# Design review: a minibinder against a Bradyrhizobium invasion associated locus B family protein

The starting design was a 65-residue minibinder, modelled with its first helix lying across the strands of an invasion associated locus B family protein from Bradyrhizobium. The target sequence may represent a single domain.

Target: MLLTATVDAQDRKALDEKLQLRPPPVHLPESIHYSTWRKVCFKGSDGATLCRTTSTGTDVAGVVVVRVDLIERADAPLARLQLFVPQGLSVQAGVKVSVDQGAPTIVPYTFCLTNICIAAASITPSAVKEMEPGQTLRIEQTDFDSSPVTINIPLGQFAAAHNGPPAASYDFNLDTE

Starting binder: KKVVPVPYSSDGFELFIDALDYAYHNNAPIRLGVNDGDGDYDYFLEVEFDDEDLAEDLAAFLRKR

Along that helix, the binder's F13, F16 and I17 covered a patch formed by the target's V64, R67, F84, L113 and I118. The binder's E14 formed a salt bridge with target R67, and its D18 and D21 did so with target R52. Farther along, binder Y24 reached target R73, while Y22 and H25 met target F172. Beside the helix, the binder's Y8 and strand residues lay against the target's F111 to I116 stretch, and its second helix touched target L174.

All structures and changes in binding described here came from computer predictions of each variant, not from measurements. Each mutant was built on and compared with the incumbent, the best design up to that point.

## E to D at position 14, Y to Q at position 24

The binder's E14 had paired with target R67. Its Y24 had rested against target I71, R73 and R80, with a backbone hydrogen bond to R73.

Predicted affinity fell sharply, and the model could not place the mutant reliably. A shorter acid may not reach the arginine, and glutamine lacks tyrosine's broad ring, so either swap could have been responsible.

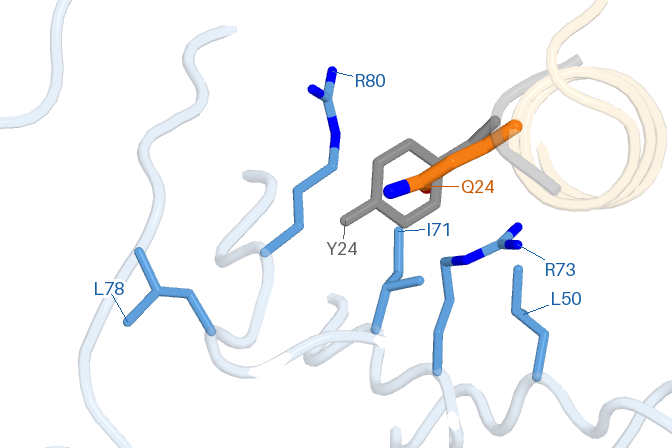
Y to Q at binder position 24 near target I71, R73 and R80, with the old side chain gray, the new one orange and target residues blue. Dashes in these pictures mark polar contacts in a single prediction; the text goes by what most predictions agree on, which may be fewer bonds.

## L to M at position 20

The binder's L20, on the first helix, had only grazed target Q82, F84 and I118.

The mutant came out behind in the prediction. Methionine settled against target I118, so the contacts did not explain the loss. Branched leucine may have filled the space better than a flexible chain.

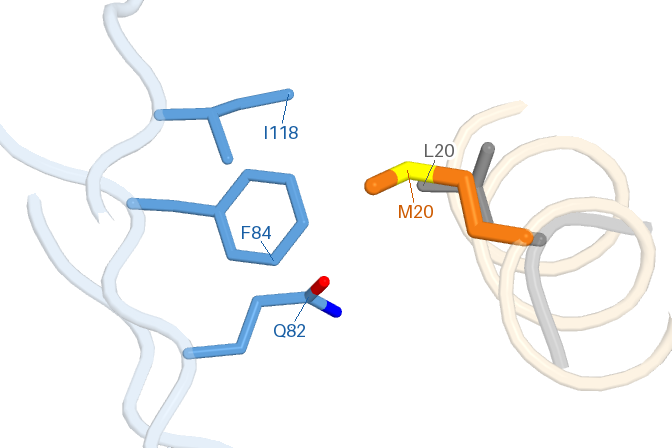
L to M at binder position 20, with target Q82, F84 and I118.

## L to M at position 20, D to N at position 21, Y to L at position 22, D to N at position 57

Beside the lightly engaged L20, the binder's D21 had bridged to target R52 and touched L50 and F172. Binder Y22 had also met target F172, while D57, on the second helix, had no consistent partner.

By the model, this mutant was much less likely to bind, and no dependable pose emerged. Neutralizing position 21 would remove a salt bridge, but the aromatic ring at 22 went too, and the methionine had already been unfavorable alone.

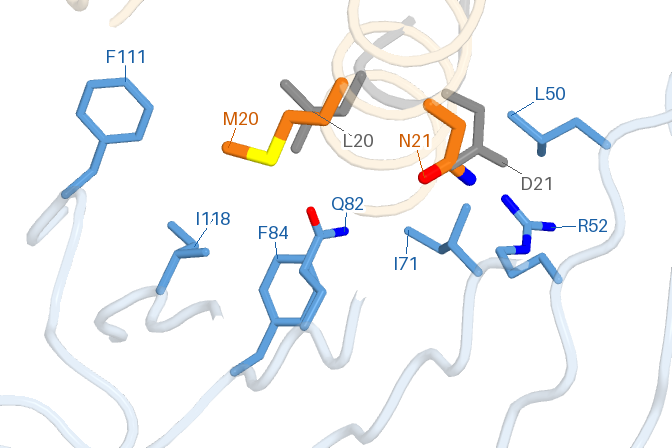
D to N at binder position 21 and L to M at position 20, with target L50, R52, F84 and I118.

## F to M at position 13, D to E at position 21

The binder's F13 had covered target V64, R67 and F84, and its D21 had paired with target R52.

The modelled interface deteriorated severely, leaving the binder's placement uncertain. Glutamate kept the charge but added length, while methionine gave up a flat, rigid surface. Their effects could not be separated.

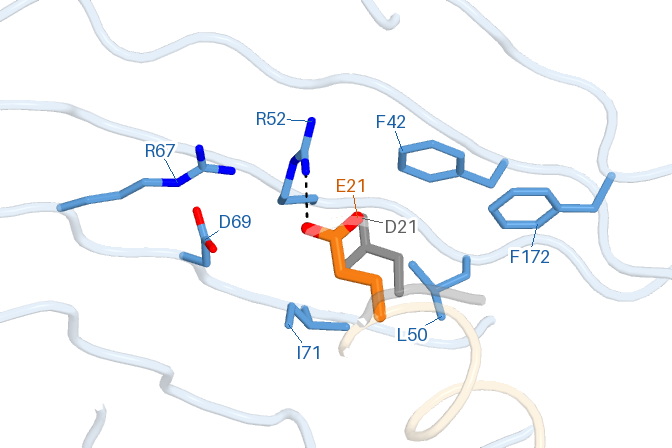
D to E at binder position 21, with target L50, R52, D69 and F172.

## Y to F at position 22, N to Y at position 26

The binder's Y22 had leaned on target F172. Its N26, at the end of the first helix, had made no lasting contact.

Predicted affinity rose, and this mutant became the incumbent. F22 kept the contact with target F172, while Y26 hydrogen-bonded to target N173 and to S45, including its backbone. Binder D57 also gained a hydrogen bond to target N173. Tyrosine's reach and hydroxyl plausibly tied these two target loops to the binder, although neither swap was tested alone.

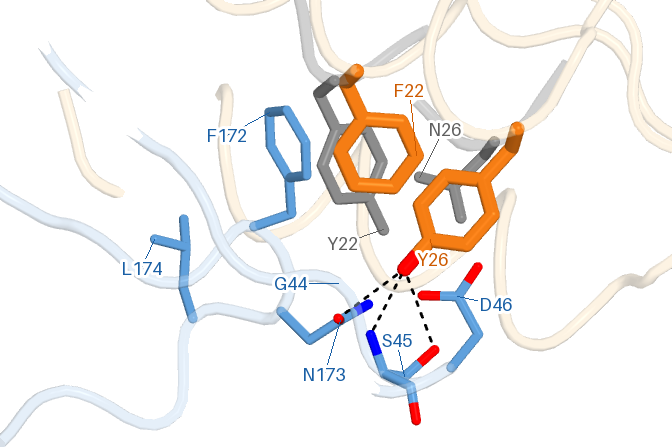
N to Y at binder position 26 and Y to F at position 22, with target S45, F172 and N173.

## F to W at position 22

The binder's newly installed F22 had sat against target F172.

Predicted affinity was far lower, and the model found no convincing arrangement. This site had accommodated both tyrosine and phenylalanine, so tryptophan's wider double ring was probably too bulky.

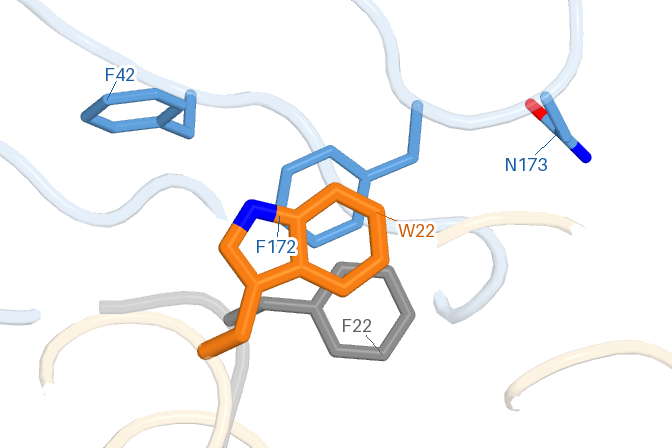
F to W at binder position 22, with target F42, F172 and N173.

## Y to R at position 8, R to H at position 31

In the incumbent, the binder's loop residue Y8 had touched target L113 and hydrogen-bonded to N115. Binder R31, on the second strand, had merely brushed target F111.

The prediction put this mutant behind. Neither new side chain held a target contact. Binder V6 picked up target L113, and binder F13 shifted from target V64 and R67 toward I116. Losing the tyrosine may have loosened this end of the interface, though the histidine could also have contributed.

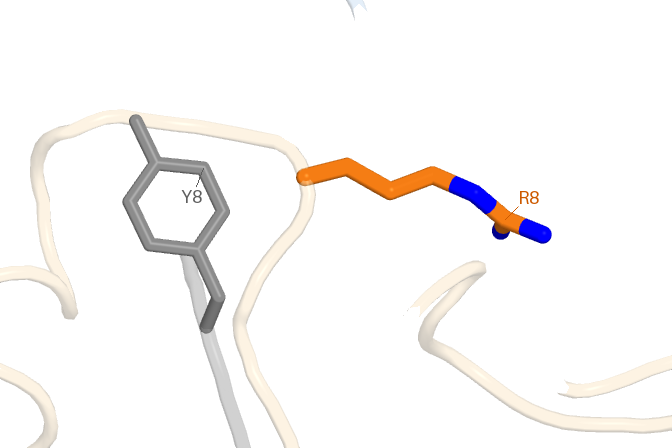
Y to R at binder position 8, with the old binder laid onto the new pose and no target residue close enough to draw.

## D to G at position 21, Y to F at position 43

The binder's D21 had joined target L50, R52 and F172. Its Y43, on the third strand, had rested on target L113 and T114.

Predicted affinity dropped steeply, with no trustworthy pose. Glycine removes the salt bridge and tends to destabilize helices, making it a likelier cause than the lost hydroxyl at 43.

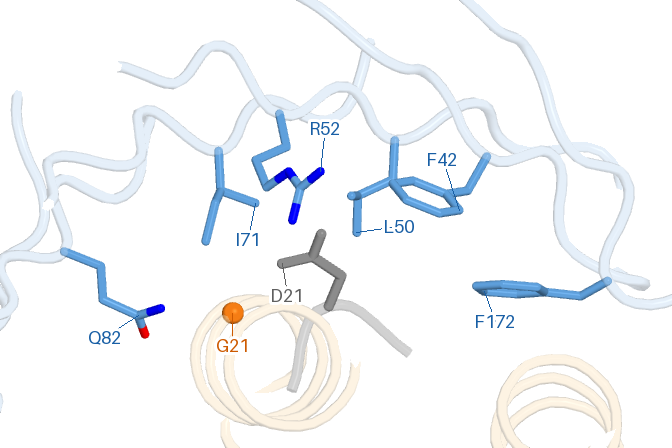
D to G at binder position 21, with target L50, R52 and F172.

## D to H at position 21, F to R at position 22

These binder neighbors had shared target F172, with D21 also bridging to target R52.

The mutant came out far behind in the prediction. H21 touched target F42 and L50 and hydrogen-bonded to R52, while R22 lay against target F172 and bonded to its backbone. However, the salt bridge was gone, as were the hydrogen bonds from binder Y26 to target N173 and binder N27 to target R73. Trading an acid for added positive charge probably suited this arginine-rich surface poorly.

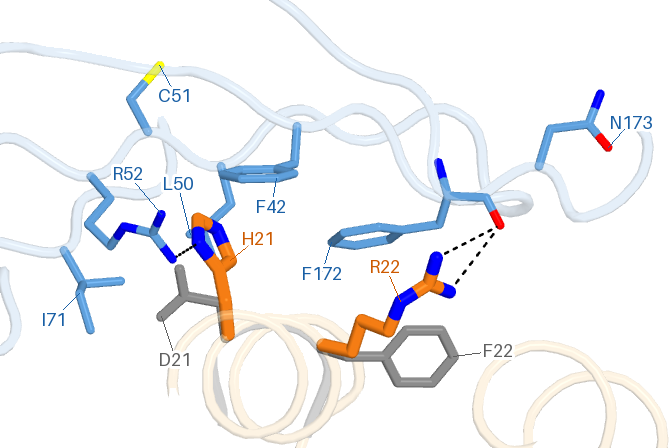
D to H at binder position 21 and F to R at position 22, with target F42, L50, R52 and F172.

## I to V at position 17

The binder's I17, midway along the first helix, had contacted target R52, R67 and F84.

Predicted affinity was higher, and valine was carried forward. It kept the same partners, and binder D21 moved near the like-charged target D69, so the contacts offered no clear explanation. The smaller side chain may have let the helix sit more comfortably.

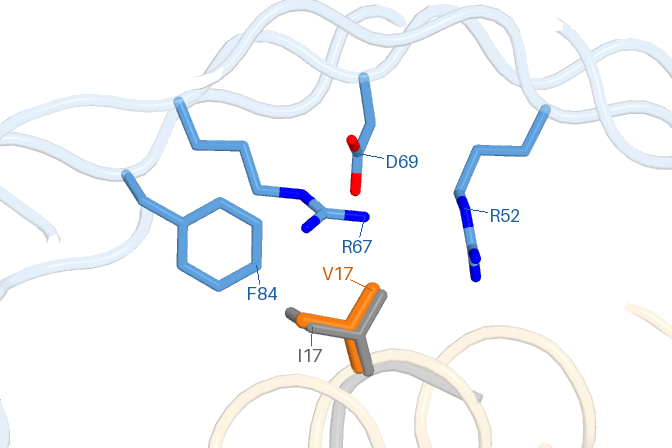
I to V at binder position 17, with target R52, R67, D69 and F84.

## S to Q at position 10, N to D at position 27, L to F at position 32, V to R at position 34

In the binder's loops, S10 had skimmed target N115 and N27 had hydrogen-bonded to target R73. On its second strand, L32 had touched target F111, while V34 had no regular partner.

The modelled interface improved, and the new incumbent kept all four swaps. Q10 reached target V63 and hydrogen-bonded to the backbone of V64. D27 formed a salt bridge with target R73, and F32 spread across target T110, F111 and I118. R34 remained unengaged. Binder Y43 also gained target F111 as binder L45 lost it, and binder R65 reached target Y170. Longer reach, complementary charge and wider hydrophobic coverage could each have helped.

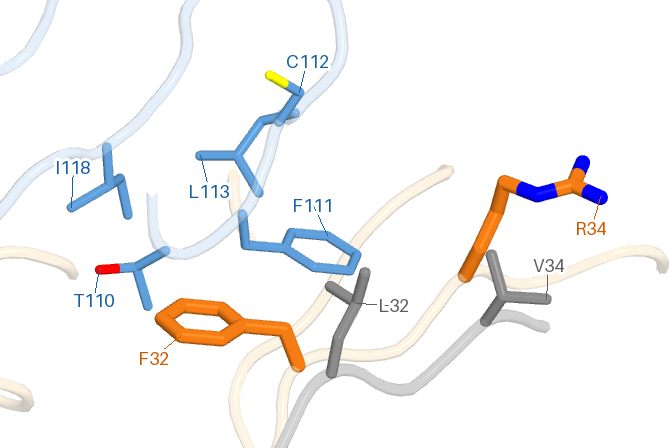
L to F at binder position 32 and V to R at position 34, with target T110, F111 and I118.

## H to L at position 25

The binder's H25 had nestled among target G44, A48, L50 and F172, hydrogen-bonding to D46.

The model rated this mutant less likely to bind. Leucine touched target A48, T49, L50 and F172 but could not form the hydrogen bond. Binder Y26 turned toward target D46, losing hydrogen bonds to S45 and N173. Histidine's polar ring seemed better suited to supporting this network.

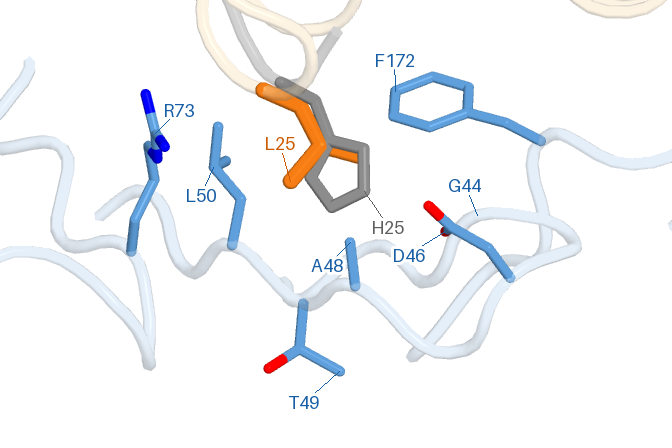
H to L at binder position 25, with target D46, A48, L50 and F172.

## D to E at position 21, F to Y at position 22

The binder's D21 had still held target R52, and both D21 and F22 had touched target F172.

Predicted affinity fell a long way. E21 kept the salt bridge but lost target F172 and approached the negatively charged target D69. Y22 stayed on target F172, while binder Y26 and D57 lost their hydrogen bonds to target N173. The longer acid may have fitted poorly, or the restored hydroxyl may have disturbed a network that the starting design never had.

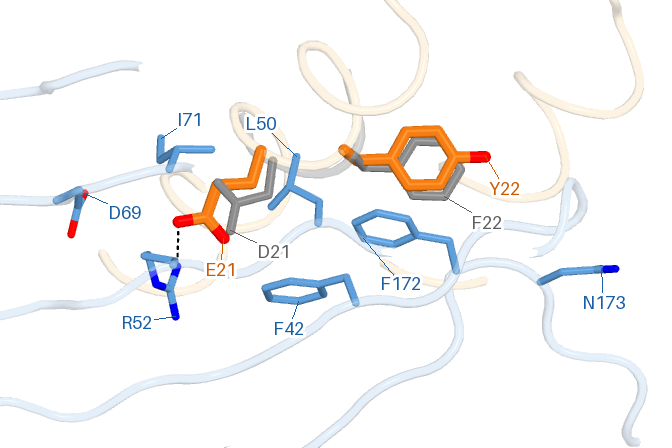
D to E at binder position 21 and F to Y at position 22, with target R52, D69, F172 and N173.

## Y to R at position 8

This swap was now made alone, in an incumbent whose Y8 had rested on target L113.

By the model, binding became much less likely. Arginine again found no stable partner. Binder Q10 lost its hydrogen bond to target V64, binder F13 left target I116, and binder F16 moved from target L113 to I118. The tyrosine ring probably steadied the loop and the start of the helix.

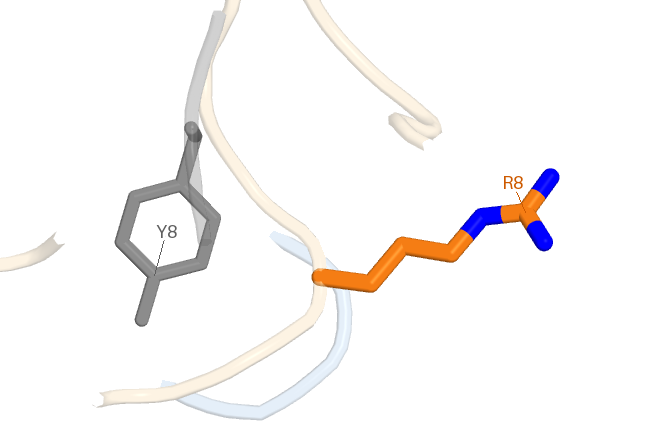
Y to R at binder position 8, shown by laying the old binder onto the new pose, with no target residue near enough to appear.

## F to L at position 13, Y to E at position 24

Near opposite ends of the binder's first helix, F13 had covered target V64, R67, F84 and I116, and Y24 had met target I71, R73 and R80.

Predicted affinity was much lower, and the binder adopted a different pose. L13 landed on target F42, G44, L50 and F172, while E24 bridged to target R52 and R67. The two rings together may have fixed the helix's orientation, with the new acid drawn to other arginines.

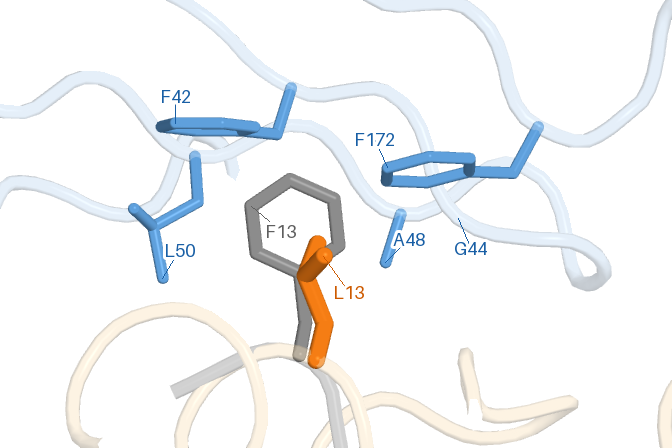
F to L at binder position 13, with the old binder laid onto the new pose near target F42, G44, L50 and F172.

## Q to M at position 10, V to Y at position 17

The binder's Q10 had touched target V63 and bonded to the V64 backbone. Its V17 had sat against target R52, R67 and F84.

The modelled interface deteriorated greatly. M10 made only glancing contact with target N115, and Y17 kept target R67 and F84 but lost R52. Binder F13 came away from target V64 and R67. Crowding at 17 would fit the earlier preference for valine, but methionine also lacks glutamine's hydrogen-bonding amide.

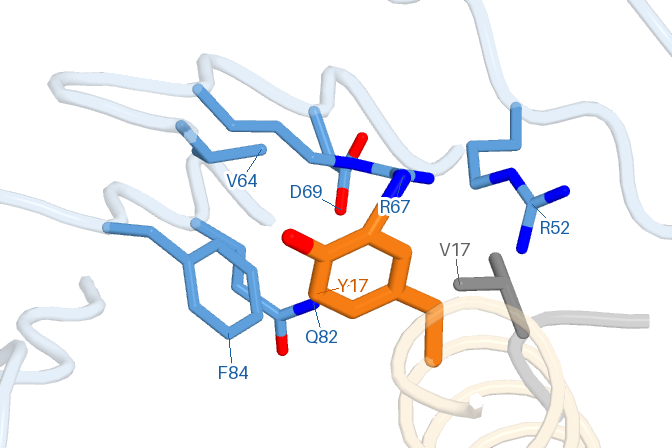
V to Y at binder position 17, with target R52, V64, R67 and F84.

## The final design and what the target favors

The best design carried S to Q at position 10, I to V at position 17, Y to F at position 22, N to Y at position 26, N to D at position 27, L to F at position 32 and V to R at position 34. It came out far ahead of the start in the prediction, with a confidently modelled interface.

Final binder: KKVVPVPYSQDGFELFVDALDFAYHYDAPIRFGRNDGDGDYDYFLEVEFDDEDLAEDLAAFLRKR

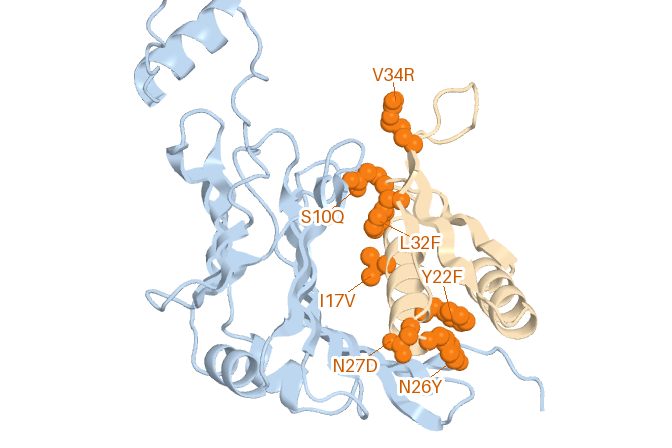
The final complex, with the target pale blue, the binder pale orange and side chains that differ from the start as orange spheres.

The predictions favored a helix with aromatic ends and acids facing the target's arginines. In the best design, binder F13 covered the patch around target F84, Y24 lay beside target R73, and E14, D18, D21 and D27 paired with target R52, R67 and R73. Every mutant that replaced F13, D21 or Y24 fared much worse in the model, although each carried other swaps.

Single swaps gave the clearest preferences: tyrosine over arginine at binder position 8, valine over isoleucine at 17, leucine over methionine at 20, phenylalanine over tryptophan at 22, and histidine over leucine at 25. Combined swaps supported hydrogen-bonding side chains at the binder's edges, Q10 toward target V64 and Y26 toward target S45 and N173, along with an aromatic at binder position 32 over target F111.

The predictions argued against extra bulk at binder positions 17 and 22, against changing the length or charge of D21, and against giving up the polar contacts at the end of the helix.